# Nanobody substitutions against an SseB N-terminal domain protein

The surface covered by the nanobody in this study consisted of a helix, the strands beside it and nearby loop residues. It belonged to the SseB protein N-terminal domain-containing protein of Streptosporangium saharense, and the sequence used may represent a single domain.

Target sequence: MTSALFVPVRRGRIANSLRLFTTPGGERIVAAFTSSARLRFVLGVGHPWVRLAYPALRALIRELEVDRVVVDPVAMPIRRHHGRSVA

Starting nanobody: EVQLVESGGGLVQPGRSLTLSCAASGFTLDNAVLGWYRQAPGKQRELVAAILDGLTTYADSVKGRFTISRDNAKNSIYLQMNSLRPEDTALYYCAIKKYDLNSDDPSDDKGYWGQGTQVTVSS

All structures and binding outcomes described here were computed predictions, not measurements. Residues were numbered sequentially along each chain, without an antibody numbering scheme. Each round compared a variant with the baseline, the best design up to that point.

## Round 1: Y99F

The first substitution removed the hydroxyl from Y99 in the binder's CDR3. The starting design had no reliably modelled position on the target, so the tyrosine's partners were unknown. Y99F was predicted to impair binding and was dropped. Its placement was also uncertain, leaving only a hint that the hydroxyl mattered.

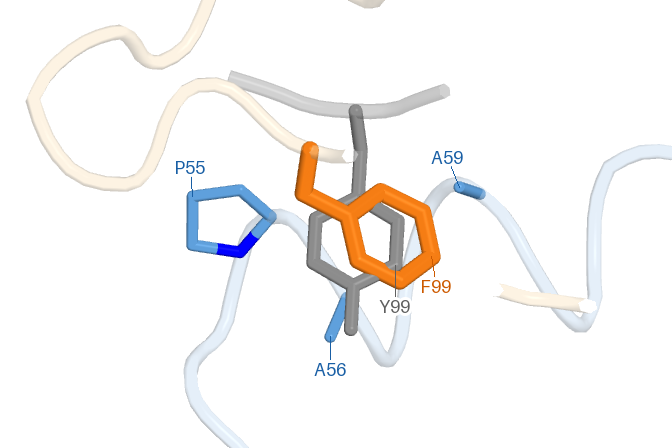
Y99F near target P55, A56 and A59, with the old side chain in gray, the new one in orange and target residues in blue. Throughout, dashed lines are the polar contacts of just the one model drawn; some don't hold up in repeat predictions, and the text doesn't count them.

## Round 2: V33F

In CDR1, the small, branched V33, whose contacts were likewise unknown, became a bulky phenylalanine. The variant ranked worse, and valine stayed. The ring may have needed too much room, but there was no dependable complex in which to check.

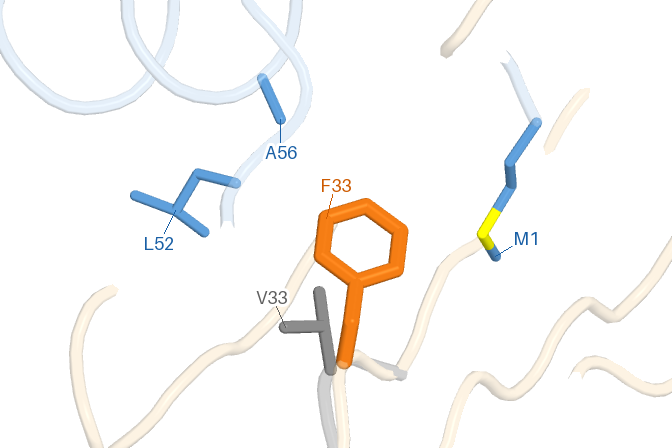
V33F with target M1, L52 and A56, the old binder superimposed on the new pose.

## Round 3: L55K

Lysine put a positive charge in place of the hydrophobic L55 in CDR2, another residue without assignable partners. The predicted effect was negative, and the baseline stood. With the binding mode unresolved, a cost from losing nonpolar surface was only a possibility.

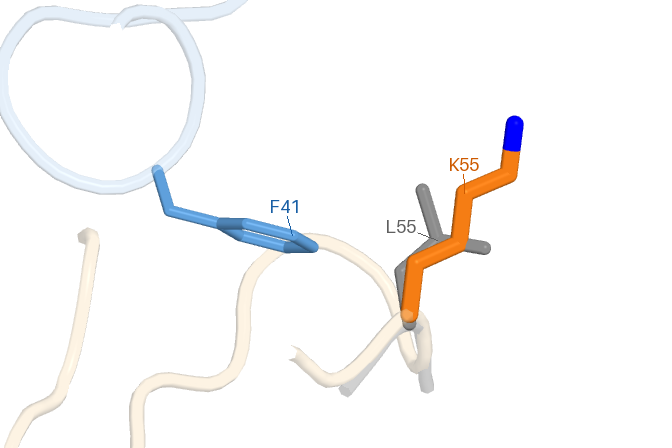
L55K with target F41, the old binder overlaid on the new pose.

## Round 4: Y99M

Binder Y99, still without defined contacts, exchanged its aromatic ring for the flexible chain of methionine. This was computed to be unfavorable and was set aside. No trustworthy pose emerged, although this result and Y99F together suggested that hydrophobicity alone could not replace tyrosine.

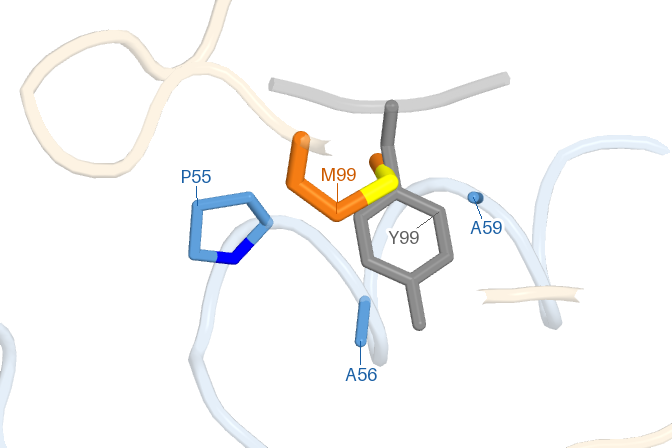
Y99M beside target P55, A56 and A59.

## Round 5: L55F

Phenylalanine offered a larger, flatter hydrophobic group at binder L55, whose partners remained undetermined. The substitution was predicted to be deleterious, so leucine was retained. The variant could not be placed with confidence, but poorer results with both a charged and an aromatic residue pointed to a preference for leucine's aliphatic shape.

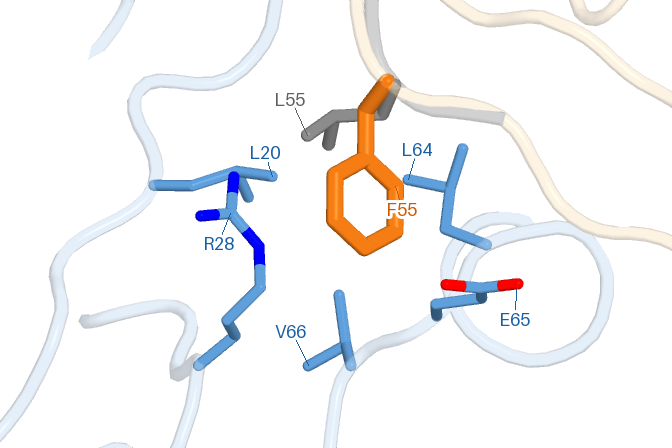
L55F with target L20, R28, L64, E65 and V66, the old binder superimposed on the new pose.

## Round 6: K97R

K97 in CDR3, with no established contacts, became arginine, which carries the same charge on a broader group. K97R was predicted to improve binding and entered the baseline.

The nanobody now adopted a well-defined pose. Its R97 lay against A59, R62 and E63 of the target helix and formed a salt bridge with E63, despite the nearby positive charge of R62. Since the binder's charge was unchanged, the gain probably came from arginine's reach and its flat guanidinium group, which can both pack and donate several hydrogen bonds.

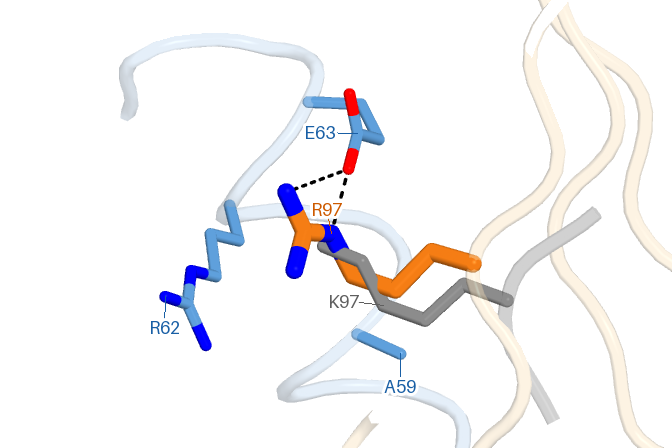
K97R with target A59, R62 and E63.

## Round 7: L101D+N102G

Two CDR3 residues changed together. L101, which grazed target T2, A53 and P55, became aspartate, and N102, in marginal contact with target M1, became glycine. The pair ranked worse and was not kept. The pose became uncertain, perhaps because a charge was placed near nonpolar residues or because glycine loosened the loop; the two effects could not be separated.

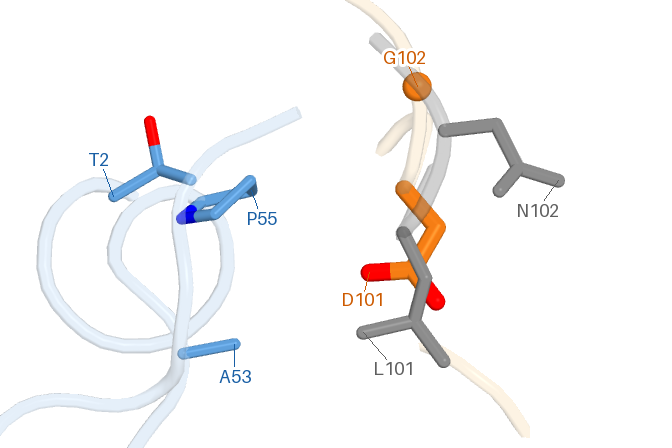
L101D+N102G near target T2, A53 and P55.

## Round 8: T56L+Y99M

Leucine replaced T56 in CDR2, whose backbone was hydrogen-bonded to that of target N16. Methionine also replaced binder Y99, which rested on target P55, A56 and A59. The predicted effect was strongly negative, and both were discarded. The variant had no reliable placement. Losing the ring from the helix was a plausible cause, in line with round 4, but T56L may have contributed.

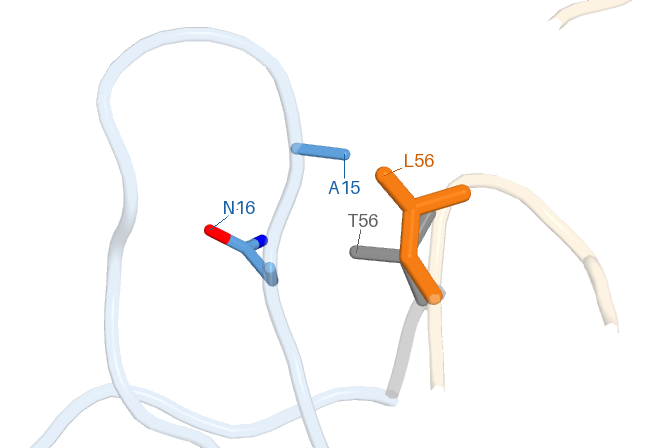
T56L with target A15 and N16.

## Round 9: D104W

D104 in CDR3, which hydrogen-bonded to target R58 through its backbone, became tryptophan. The change was predicted to be neutral, and aspartate remained. W104 kept the bond, as might be expected of an interaction that did not use the side chain. Elsewhere, binder L55 shifted its packing from target L52 to V9.

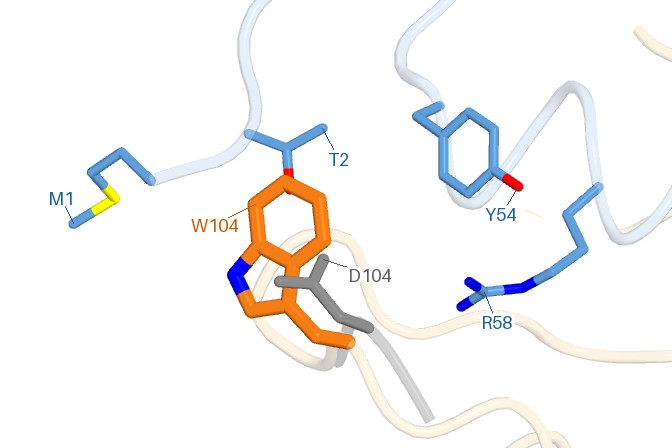
D104W with target M1, T2, Y54 and R58.

## Round 10: D109Q

Glutamine removed the charge of D109, a CDR3 residue salt-bridged to target R58. The variant ranked about level with the baseline and was not adopted. Q109 contacted target A59 and hydrogen-bonded to R62, which may have compensated for the lost ion pair.

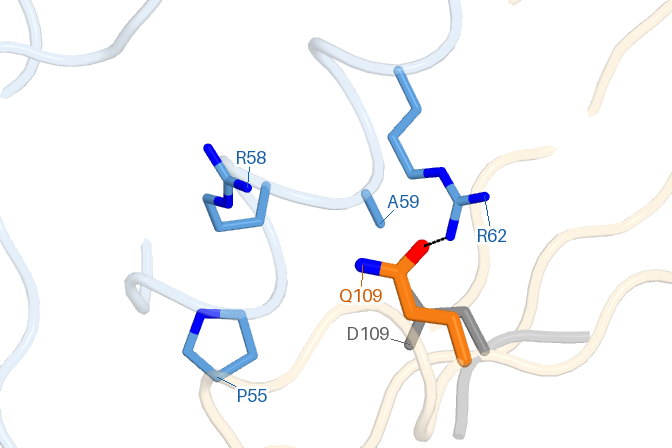
D109Q with target P55, R58, A59 and R62.

## Round 11: V33I

Binder V33 sat against A59 and L60 of the target helix, and isoleucine enlarged it by a single carbon. This was predicted to impair binding, so valine was kept. Confidence in the pose was lost as well. Taken with V33F, the result suggested a close fit with little space for a larger side chain.

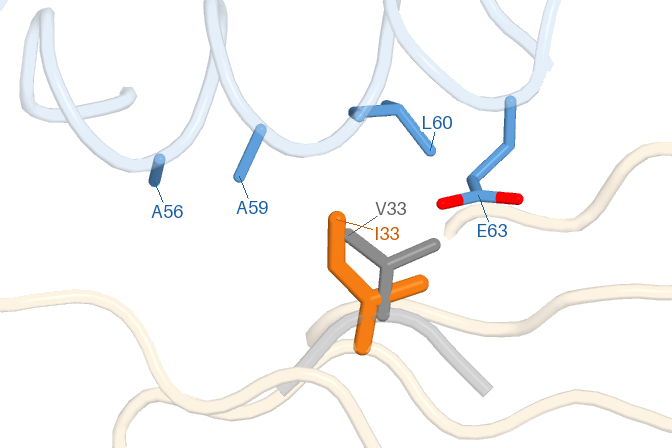
V33I with target A56, A59, L60 and E63.

## Round 12: D100V+N102M

Hydrophobic residues replaced two polar ones in CDR3: D100, which brushed target P55 and R58, and N102, which just reached target M1. The combination was computed to be highly unfavorable and was dropped. No convincing pose remained. Such light contacts did not explain so large a loss, and an effect on loop conformation from either substitution was possible.

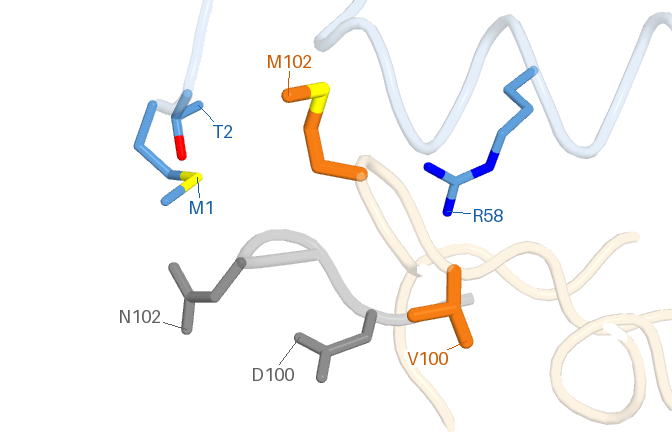
D100V+N102M with target M1, T2 and R58, the variant overlaid on the earlier design's pose.

## Round 13: G111K

G111 in CDR3 had no consistent contact with the target, and lysine gave it a long, positively charged side chain. The substitution was predicted to be strongly beneficial and joined K97R in the baseline.

K111 formed a salt bridge with target E63, the glutamate already paired with binder R97. A carboxylate can accept more than one partner, and the gain likely came from engaging it from a position that had no side chain before.

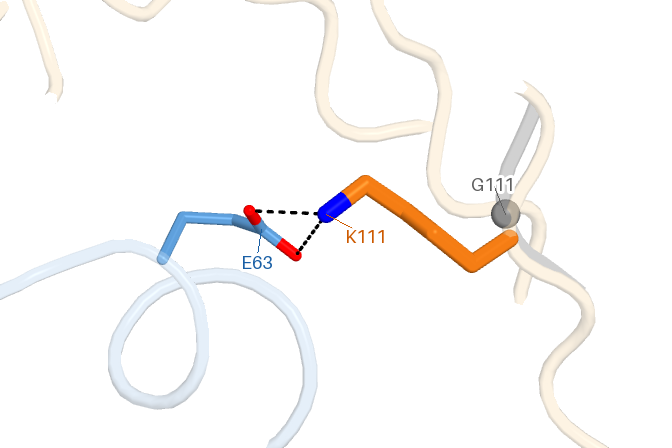
G111K with target E63.

## Round 14: P106Y

Tyrosine replaced P106 in CDR3, which lay against target R58 and made a backbone hydrogen bond to R62. The predicted effect was negligible, and proline stayed. Y106 packed against both arginines but lacked the hydrogen bond, apparently an even trade.

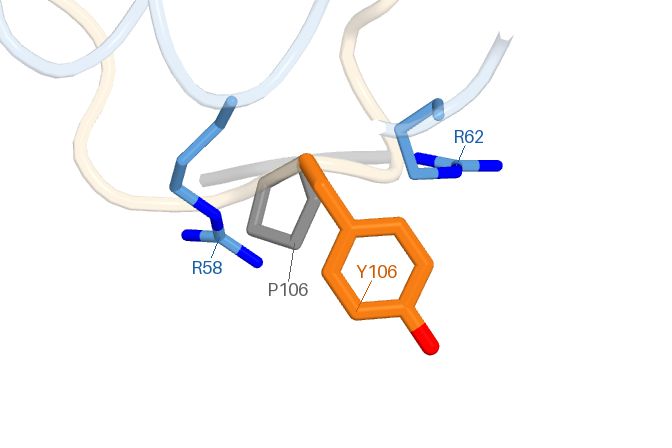
P106Y with target R58 and R62.

## Round 15: T57N+L101I

T57 in CDR2, in contact with target L64, became asparagine. In CDR3, L101, which only skimmed target T2, A53 and P55, became isoleucine. The pair ranked better, and both were carried into the baseline.

N57 kept the L64 contact, added packing against target S17 and L18, and hydrogen-bonded to the L18 backbone. I101 settled against target A53, while the binder's framework residue L47 gained contact with L64. An amide suits the exposed backbone of a strand, and isoleucine suits a small nonpolar patch, so either substitution or both could have produced the gain.

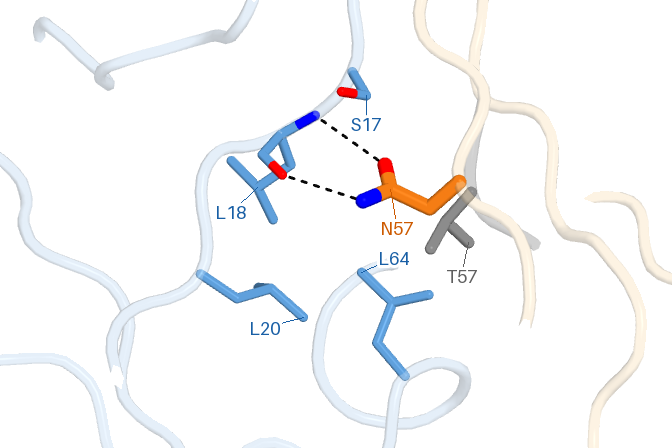
T57N with target S17, L18, L20 and L64.

## Round 16: P106Y

On the updated baseline, binder P106 still touched target R58 and hydrogen-bonded through its backbone to R62. Replacing it with tyrosine was again predicted to be neutral, and the baseline was unchanged. The ring contacted both arginines, while binder D109 lost the salt bridge it had by then formed with R62. Added packing may have balanced the lost polar interactions.

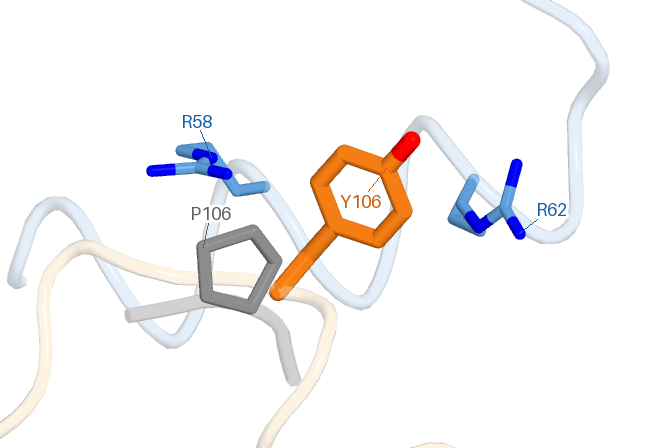
P106Y on the updated baseline, with target R58 and R62.

## Round 17: Y99K

Lysine replaced binder Y99, which covered P55, A56 and A59 near the start of the target helix. The variant ranked far worse and was rejected.

K99 made only glancing contact with those residues. Binder R97 also lost its packing against target A59 and E63, as did I101 against A53, although binder T56 gained a backbone hydrogen bond to target S17. A flexible, charged chain was probably a poor cover for this proline and alanine patch, and the wider losses suggested that tyrosine helped seat the surrounding CDR3.

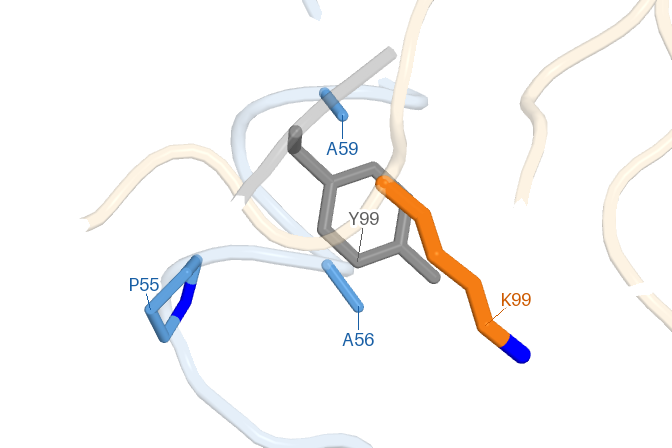
Y99K with target P55, A56 and A59.

## Round 18: G54S

G54 in CDR2, in faint contact with target A15 and N16, became serine. This was computed to be neither favorable nor unfavorable, and glycine was retained. S54 touched the same residues just as lightly, suggesting room for a small side chain but little for it to engage.

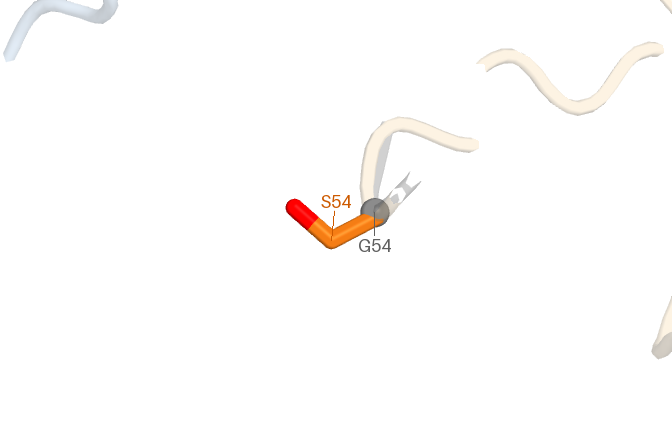
G54S, with no target residue near enough to be drawn.

## Round 19: T56K

Binder T56, which packed against target A15 and shared a backbone hydrogen bond with N16, became lysine. Predicted binding was essentially unchanged, so threonine stayed. K56 preserved both interactions, consistent with a position that worked largely through its main chain.

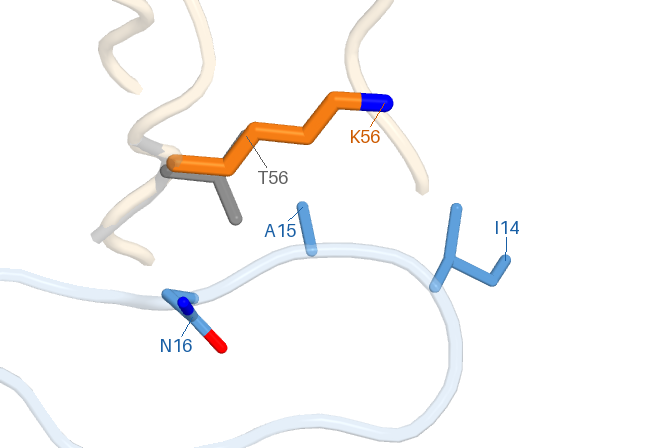
T56K with target I14, A15 and N16.

## T57N+K97R+L101I+G111K

The best design overall was the baseline established in round 15. It ranked far better than the starting nanobody and had a confidently predicted interface.

Final sequence: EVQLVESGGGLVQPGRSLTLSCAASGFTLDNAVLGWYRQAPGKQRELVAAILDGLTNYADSVKGRFTISRDNAKNSIYLQMNSLRPEDTALYYCAIRKYDINSDDPSDDKKYWGQGTQVTVSS

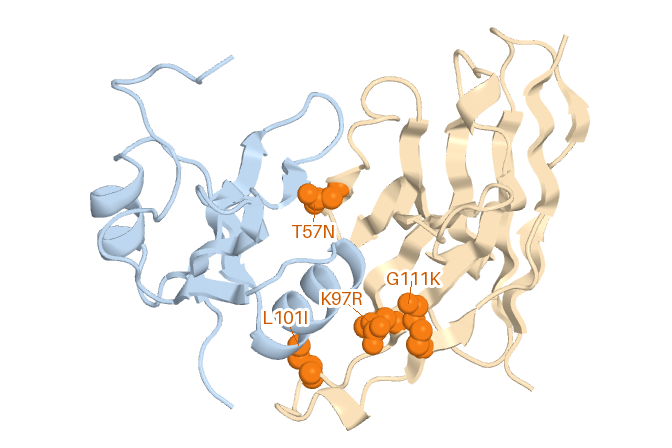
The final complex, with the target in pale blue, the binder in pale orange and side chains that differ from the start as orange spheres.

## What the predictions favored

On the target helix, the predictions favored positive charge around E63. Arginine at binder position 97 and lysine at 111 each improved predicted binding as single substitutions, and framework Y37 also hydrogen-bonded to this glutamate. The helix's nonpolar face was best served by tyrosine at 99, over target P55, A56 and A59, and by a small valine at 33, against A59 and L60. Binder L52 extended this cover across target A56 and L60, and binder L47 reached L64.

Beside the helix, the preferred CDR2 had leucine at 55 against target N16, S17 and V50, with the backbone of position 56 paired to N16. Asparagine at 57, bonded to the target's L18 backbone, and isoleucine at CDR3 position 101, against target A53, were favored as a pair. Binder positions 54, 56, 104, 106 and 109 each tolerated the single substitution tried, without gain, even where contacts with target R58 and R62 were rearranged.

The predictions argued against enlarging binder V33, exchanging L55 for a charged or aromatic residue, or replacing Y99, even with phenylalanine. They also disfavored both paired changes within binder residues 100 to 102, so light contact with the target was no assurance that a stretch of CDR3 could be changed freely.